# A minibinder against a Thermomonosporaceae transcriptional repressor

The target is a transcriptional repressor from Thermomonosporaceae, possibly a single domain of it.

Target sequence: MGSHIAPAGHDSRDGNADETAVRLRAAGLSPTPRRRRVLQALGLRLRPVGAHELYVELTRRGHNIGVTTVYRTLSALAGAGQLHVFVRDGETRYRLCAQGRHYHLVCRRCGDVQEHPAADSGWLDGITATADFLPDPHETEVHGLCGRCLRGQSDDPAG

Starting binder: PIDFSRLEELLRKLEQGDDSAQNELFQEYARVKEAVYRAGDPDAERRLKEIQERMMVYFDKDDD

Predicted complex (target, then binder):
């Protein structure tokens, strides 16, 4: 029964938890522990991951979470612009975007993704001034080949 | 060179029970992760993976 009231205006105590809750609310989802776990696990991934693979990872780590919870959480977050979505070989994969303006370099061979701050991309601002087109720098992708694929390196992590 | 010292400090605090470090740890991990990817340095990638594994041990214990 003992309680203490958190100060209004919060507070860095659960800042990462606040960030996950903010992203979930932006997607129209209440920030339940299971949904926050999905987002937390996604944020730890180095490379884009599919919903099923994330579900398998979570269950192997001992979490009691349903596959539909994982799928629906990722889909809702993606639909609300909280995740970057990639489709490769008919499979949807997800990556948690950094805050702020950014763009992605996507390797068409291996699927690796690099995220770069949009501050380095004044060319995006120039498109608005010279073309009848408004780029979305949060969802801007440049597709090509990463350095490993250019050099013909194997799928093994190459250093 | 990529500086892991703040990430290690935050992780140590969390491992010692200072749950207030959790938010900053996750934010710092995300920042360092992007820097490691841009550098393409396999030693840095290996070190980040070791940190990730320690984070998962803690987060998995705190699962409600």
């Amino acid at each position: 029964m003992g309680s203490h009231i958190a100060p209004a205006g919060h507070d860095s105590r659960d800042g990462n938890a606040d960030e996950t809750a903010v992203r979930l609310r932006a997607a129209g989802l209440s920030p339940t522990p299971r949904r926050r776990r999905v987002l937390q696990a996604l944020g730890l991934r180095l490379r884009p991951v599919g919903a099923h693979e994330l579900y398998v990872e979570l269950t192997r780590r001992g979490h009691n979470i349903g596959v539909t919870t994982v799928y629906r959480t990722l889909s809702a977050l993606a639909g609300a612009g909280q995740l970057h979505v990639f489709v490769r070989d008919g499979e949807t994969r997800y990556r948690l975007c950094a805050q702020g303006r950014h763009y992605h370099l996507v390797c068409r061979r291996c699927g690796d993704v690099q995220e770069h701050p949009a501050a380095d991309s004044g060319w995006l601002d120039g498109i608005t001034a010279t073309a009848d087109f408004l780029p979305d720098p949060h969802e801007t992708e440049v597709h090509g080949l990463c350095g490993r694929c250019l050099r013909g390196q194997s799928d093994d992590p190459a250093g | 060179p990529i500086d892991f010292s703040r990430l290690e400090e935050l992780l140590r605090k969390l491992e010692q029970g200072d749950d207030s470090a959790q938010n900053e740890l996750f934010q710092e991990y995300a920042r360092v992760k992007e820097a490691v990817y841009r550098a393409g340095d396999p030693d840095a990638e290996r070190r980040l993976k070791e940190i990730q594994e320690r984070m998962m041990v803690y987060f998995d214990k705190d699962d409600d």

Nothing here is measured in a lab: both the structures and the effect of each replacement are computed predictions.

## Helix 2 and the target surface around Leu46

Round 1 tests p.Gln22Arg in binder helix 2. The starting design cannot be placed reliably on the target, so Gln22 has no known partners. On this prediction, the replacement would make binding stronger, and the variant becomes the current lead. Arg22 makes no consistent target contact here, which leaves the gain unexplained.

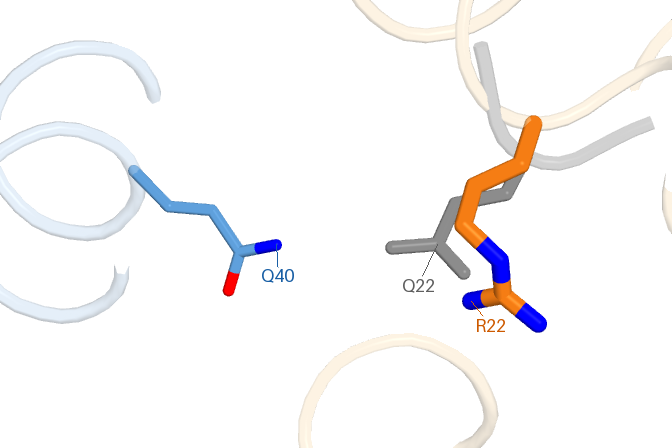
Binder p.Gln22Arg near target Gln40, with the old side chain gray, the new one orange and the target blue. Here and below, any dashes link polar atoms that lie close in one sampled model; the text goes by what most predictions agree on, which may be fewer bonds.

Round 2 tests p.Tyr37Trp in helix 2, where the tyrosine rests against target Leu46 and Val113. After the replacement, predicted affinity is about the same, and the lead keeps Tyr37. The tryptophan lies against target Arg47 and Asp112 instead, perhaps trading one patch for another of similar value.

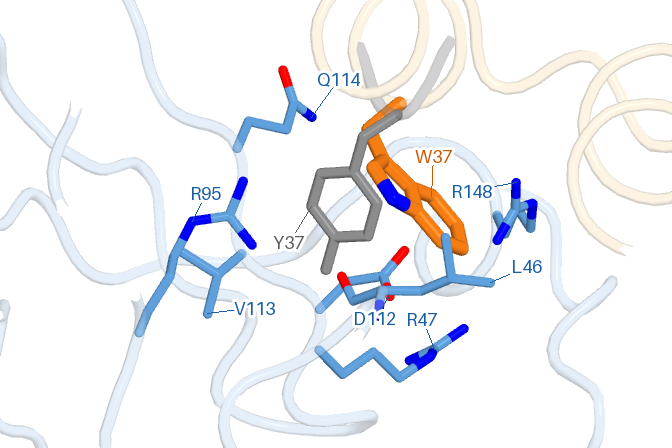
Binder p.Tyr37Trp among target Leu46, Arg47, Asp112 and Val113.

Round 3 tests p.Phe26Trp/p.Tyr37Phe in helix 2. Binder Phe26 touches target Gln40, Gly43 and Leu44, while Tyr37 meets target Leu46 and Val113. Introducing the pair raises predicted affinity, and both are carried forward. Trp26 keeps the old packing and adds a hydrogen bond to target Glu19, which phenylalanine cannot donate. Phe37 keeps the tyrosine's partners and also reaches target Arg95 and Gln114. Either replacement could account for the gain.

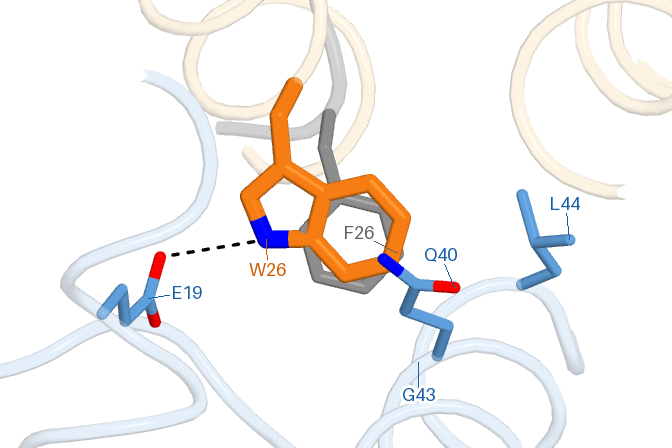
Binder p.Phe26Trp beside target Glu19, Gln40, Gly43 and Leu44.

Round 4 tests p.Lys33Phe/p.Asp63His. Binder Lys33, in helix 2, hydrogen-bonds to the target backbone at Gly43, Arg45 and Leu96, touches target Leu46, and sits near the positive charge of target Arg95. Asp63, in the binder's tail, grazes target Arg37. The pair is expected to make binding far weaker and is dropped. The variant has no reliable docked position. Losing the lysine's backbone bonds is a plausible cause, although His63 may contribute.

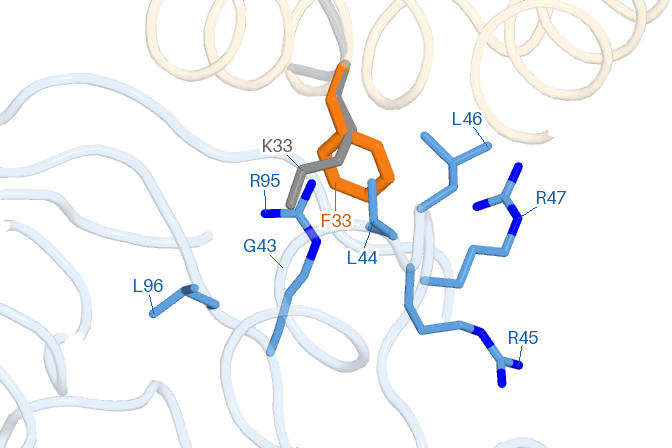
Binder p.Lys33Phe, laid onto the earlier design's pose, near target Gly43, Arg45, Leu46, Arg95 and Leu96.

Round 5 tests p.Val36Met in helix 2, where the valine leans on target Leu46. After this replacement, modelled affinity is lower, so Val36 stays. Methionine only brushes that leucine, while binder Leu48 and Lys49 come into contact with it and binder Glu45 loses contact. A compact, branched side chain probably fits here better than a long, flexible one.

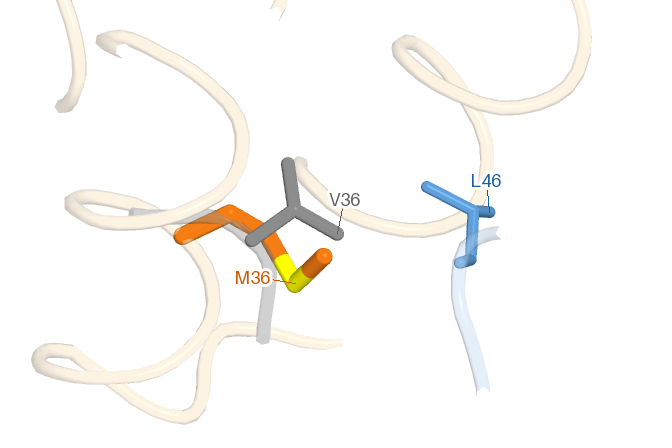
Binder p.Val36Met next to target Leu46.

## The three helices and the tail

Round 6 tests p.Arg38Asp/p.Asp60Gln. Binder Arg38, in helix 2, hydrogen-bonds to the backbone of target Glu115. Binder Asp60, in helix 3, forms salt bridges with target Arg37 and Arg61 and a hydrogen bond to target His63. Introducing the pair lowers computed affinity, and neither is kept. Asp38 finds no lasting partner, and Gln60 only skims target His63. The lost salt bridges may matter, but the two replacements cannot be separated.

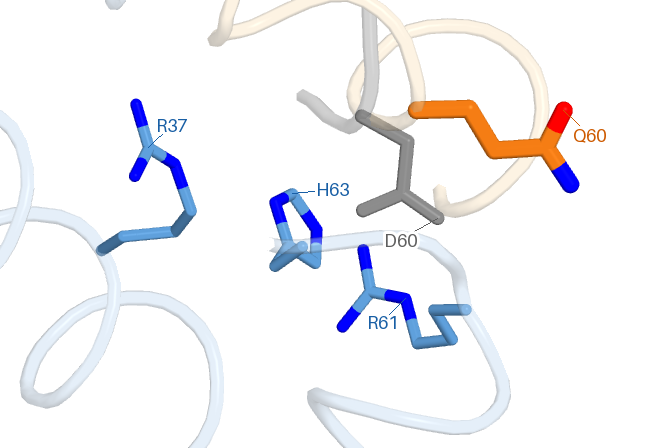
Binder p.Asp60Gln with target Arg37, Arg61 and His63.

Round 7 tests p.Phe37Trp, where the binder's ring lies against target Leu46, Arg95, Val113 and Gln114. On this prediction, the replacement would make binding stronger, and it joins the current lead. Trp37 spans target Leu46, Arg47, Pro48, Arg95, Val113 and Glu115, so broader coverage is a likely reason. Tryptophan only matches tyrosine in round 2, where binder Trp26 is absent and the ring has a different set of contacts, suggesting that the benefit depends on context.

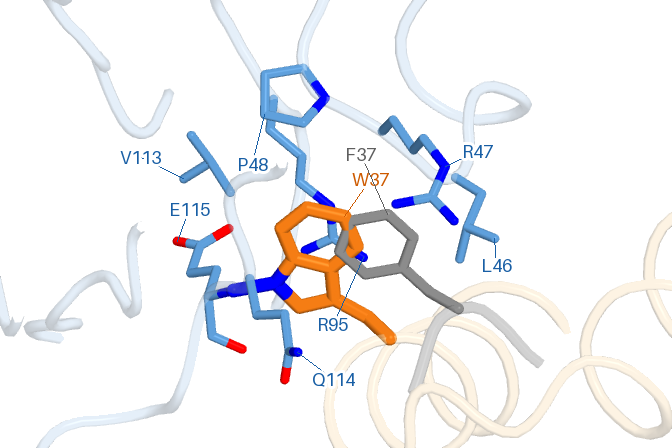
Binder p.Phe37Trp among target Leu46, Arg47, Pro48, Arg95, Val113, Gln114 and Glu115.

Round 8 tests p.Leu14Phe in helix 1, where the leucine has no regular contact with the target. After the replacement, predicted affinity is higher, and Phe14 is kept. It also stays off the target, but binder Met56 now touches target Leu44, and binder Asp60 settles against target Arg61. The effect may be indirect, through packing between the binder's helices.

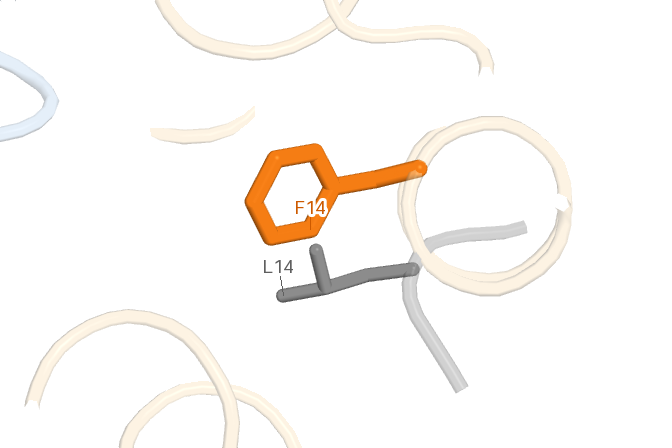
Binder p.Leu14Phe, with no target residue close enough to draw.

Round 9 tests p.Asp62Ser in the tail. The aspartate touches target Arg13, and its backbone hydrogen-bonds to target Arg37. Introducing serine lowers modelled affinity, so Asp62 remains. Ser62 hardly reaches target Arg37, although binder Asp63 gains a salt bridge there. Aspartate may hold the tail more favorably against this positive surface.

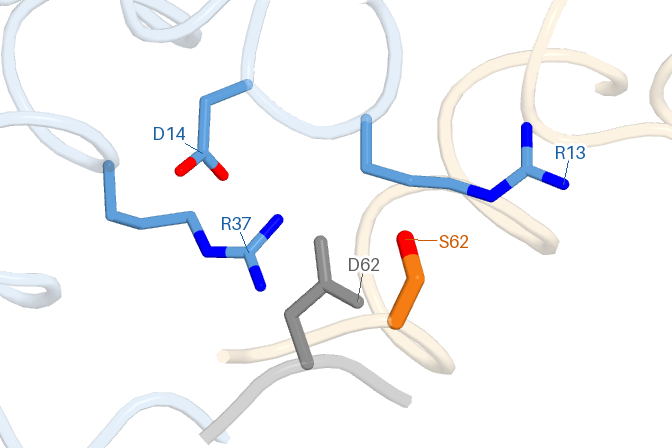
Binder p.Asp62Ser near target Arg13, Asp14 and Arg37.

Round 10 tests p.Asp60Tyr, at the helix 3 residue that pairs with target Arg37 and Arg61 and hydrogen-bonds to target His63. As computed, this would make binding much weaker, and the lead keeps Asp60. Tyr60 lies against target Arg37, Gln40, Ala41 and His63 and hydrogen-bonds to the backbone of that alanine, but the salt bridges are gone. Added packing apparently cannot replace a negative charge between arginines.

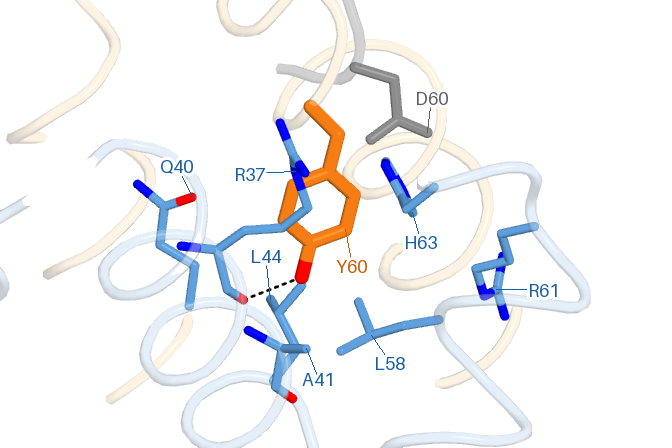
Binder p.Asp60Tyr among target Arg37, Gln40, Ala41, Arg61 and His63.

## Along helix 2

Round 11 tests p.Val36Ile, returning to the valine against target Leu46. After the replacement, expected affinity is essentially unchanged, and Val36 stays. Isoleucine touches the same leucine. Unlike methionine, it shares valine's branching near the backbone, which may be why it is tolerated.

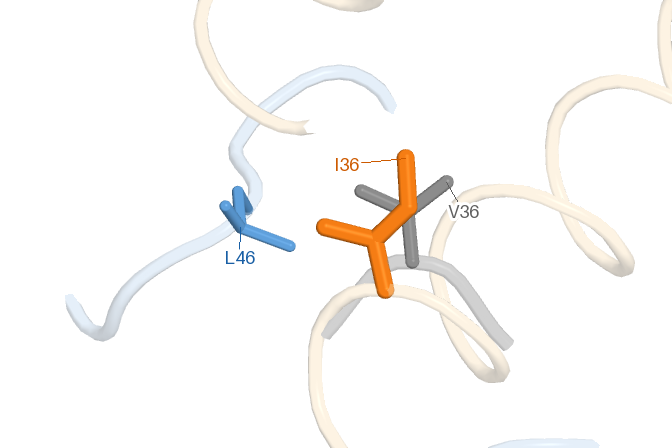
Binder p.Val36Ile next to target Leu46.

Round 12 tests p.Glu34Met. The binder's glutamate forms a salt bridge with target Arg95, touches target Ala98 and lies near the negative charge of target Glu115. Introducing methionine sharply lowers predicted affinity, and it is discarded. The binder can no longer be placed with confidence. The salt bridge seems to be worth more than any relief from repulsion by Glu115.

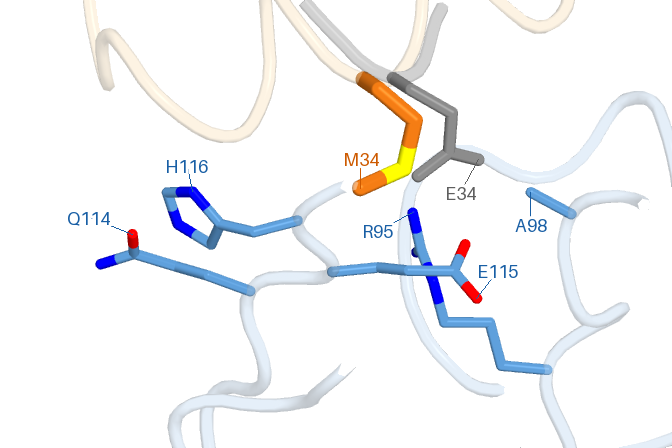
Binder p.Glu34Met with target Arg95, Ala98 and Glu115.

Round 13 tests p.Arg22Asn. In the current lead, Arg22 lies along target Arg13 and hydrogen-bonds to its backbone. On this prediction, asparagine would make binding far weaker, so Arg22 is retained. Asn22 only grazes target Arg13 and Gly15, and binder Trp26 loses contact with target Gly43. The shorter side chain probably lacks the reach to hold this target loop.

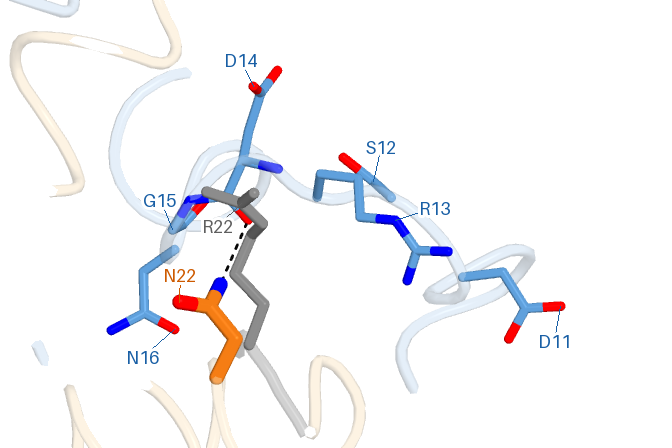
Binder p.Arg22Asn beside the target stretch from Asp11 to Asn16.

## Helix 3, the tail and the polar contacts of helix 2

Round 14 tests p.Ala21Val/p.Gln52Ala/p.Met56Thr. Binder Ala21, in helix 2, has no stable target partner. In helix 3, Gln52 touches target Leu44 and hydrogen-bonds to its backbone, while Met56 touches target Leu44 and Arg61. After these replacements, computed affinity is higher, and all three are carried forward. Val21 remains off the target, Ala52 scarcely meets target Leu44, and Thr56 keeps only target Arg61. Binder Met55 now rests on target Leu44, possibly because its smaller neighbors leave room, but no single replacement can be credited.

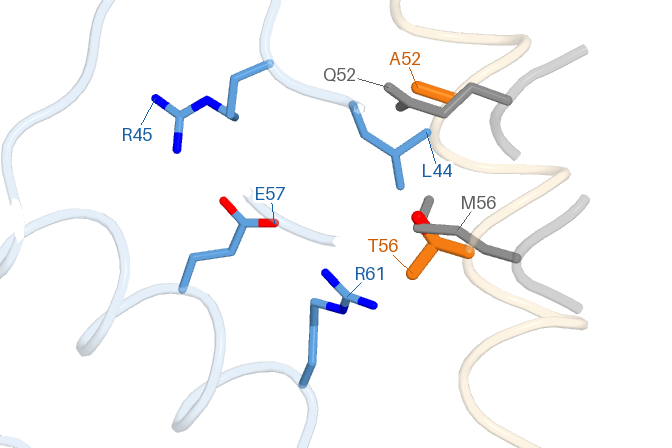
Binder p.Gln52Ala/p.Met56Thr near target Leu44, Arg45, Glu57 and Arg61.

Round 15 tests p.Gln27Arg/p.Glu34Ile/p.Asp60Leu. Binder Gln27, in helix 2, brushes target Glu19, while Glu34 pairs with target Arg95 and Asp60 with target Arg37 and Arg61. Introducing the set greatly lowers modelled affinity, and none of it is kept. No dependable bound arrangement emerges. Removing both acids is the likely cause, given rounds 10 and 12, though the part played by Arg27 is unknown.

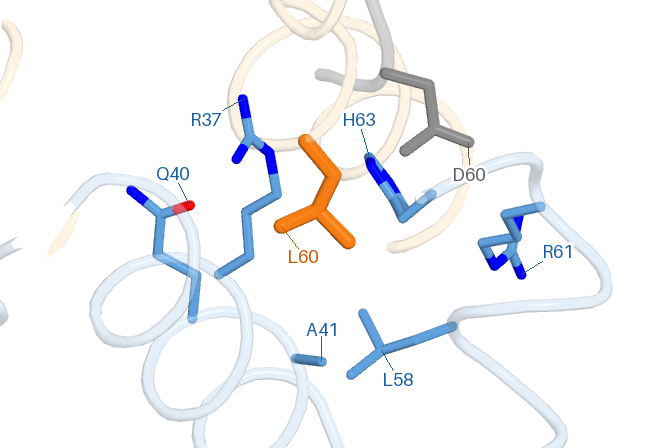
Binder p.Asp60Leu among target Arg37, Gln40, Arg61 and His63.

Round 16 tests p.Gln27Val, where the glutamine makes only glancing contact with target Glu19. The replacement is predicted to make little difference to binding, and Gln27 stays. Val27 touches that glutamate just as lightly, suggesting that neither side chain contributes much here.

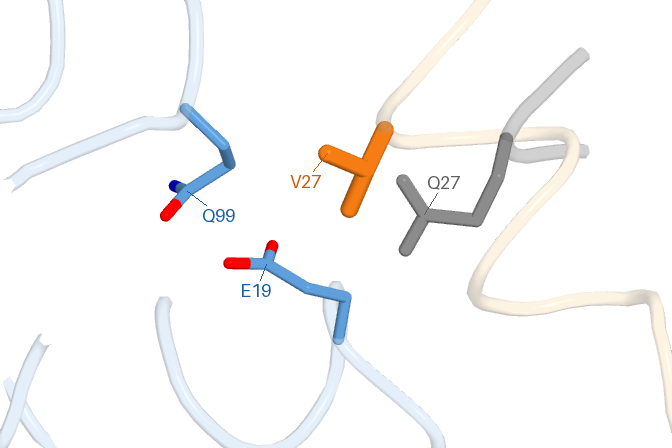
Binder p.Gln27Val near target Glu19 and Gln99.

Round 17 tests p.Glu45Asp/p.Asp60Gln/p.Asp64Trp. Binder Glu45, in helix 3, touches target Leu46 and pairs with target Arg47. Binder Asp60 bridges target Arg37 and Arg61, Asp64 in the tail also pairs with target Arg37, and both hydrogen-bond to target His63. After the replacements, predicted affinity is far lower, and the current lead stands. Asp45 preserves the glutamate's contacts, but Gln60 merely rests on target Arg61 and His63, and Trp64 on target Gln40. The combined loss of charge is the probable reason.

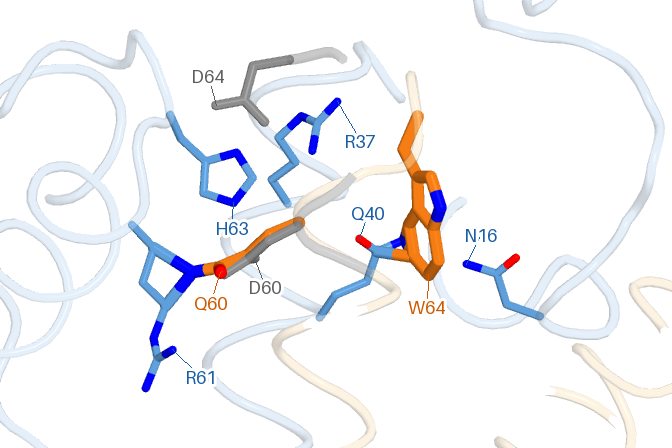
Binder p.Asp60Gln/p.Asp64Trp, with the old binder laid onto the new pose, near target Arg37, Gln40, Arg61 and His63.

Round 18 tests p.Lys33Asn. The lysine now hydrogen-bonds to the target backbone at Gly43 and Arg45, touches target Leu46 and sits near target Arg95. Introducing asparagine keeps computed affinity about level, and Lys33 stays. Asn33 retains the Arg45 bond and the Leu46 contact, and hydrogen-bonds to Arg95. Exchanging a likely repulsion for a hydrogen bond may offset the lost bond to Gly43.

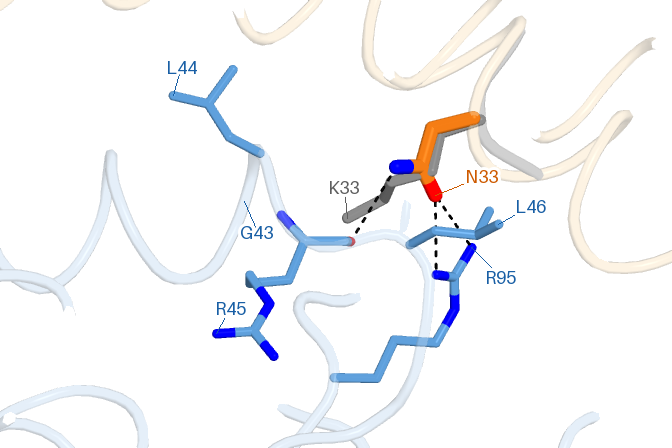
Binder p.Lys33Asn, with the old binder laid onto the new pose, near target Gly43, Arg45, Leu46 and Arg95.

## The whole interface

The best design is the lead from round 14, which carries p.Leu14Phe/p.Ala21Val/p.Gln22Arg/p.Phe26Trp/p.Tyr37Trp/p.Gln52Ala/p.Met56Thr. Its interface is modelled with confidence, and its predicted binding is far stronger than that of the starting design.

Final binder: PIDFSRLEELLRKFEQGDDSVRNELWQEYARVKEAVWRAGDPDAERRLKEIAERMTVYFDKDDD

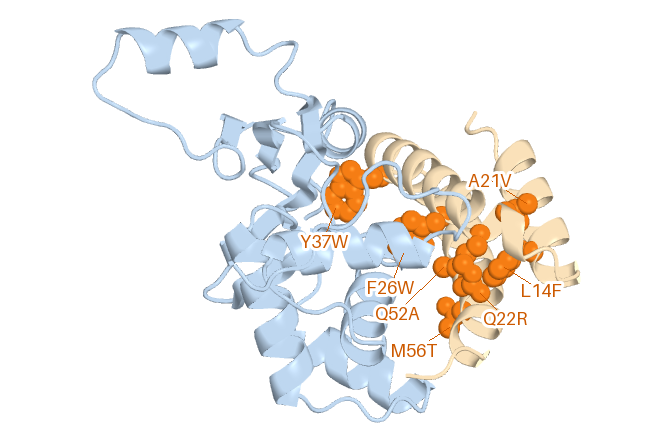
The final complex, with the target pale blue, the binder pale orange and side chains that differ from the start as orange spheres.

The predictions favor acidic binder residues facing the target's arginines. The clearest cases are Glu34 against target Arg95 and Asp60 between target Arg37 and Arg61. Aspartate is also preferred to serine at binder position 62. Binder Glu45 and Asp64 add salt bridges, though neither is tested alone.

They also favor nonpolar packing around target Leu44 and Leu46. In the binder, this means large aromatics at positions 26 and 37 and valine or isoleucine at 36, with Tyr29, Met55 and Phe59 lying against target Leu44. Binder position 33 appears to suit a hydrogen-bond donor, either lysine or asparagine, and position 22 does better with arginine than with glutamine or asparagine. Away from the interface, phenylalanine is favored over leucine at position 14.

On these predictions, the binder changes to avoid are neutralizing Glu34 or Asp60, even in return for more packing, shortening Arg22, and placing a long, flexible side chain at position 36.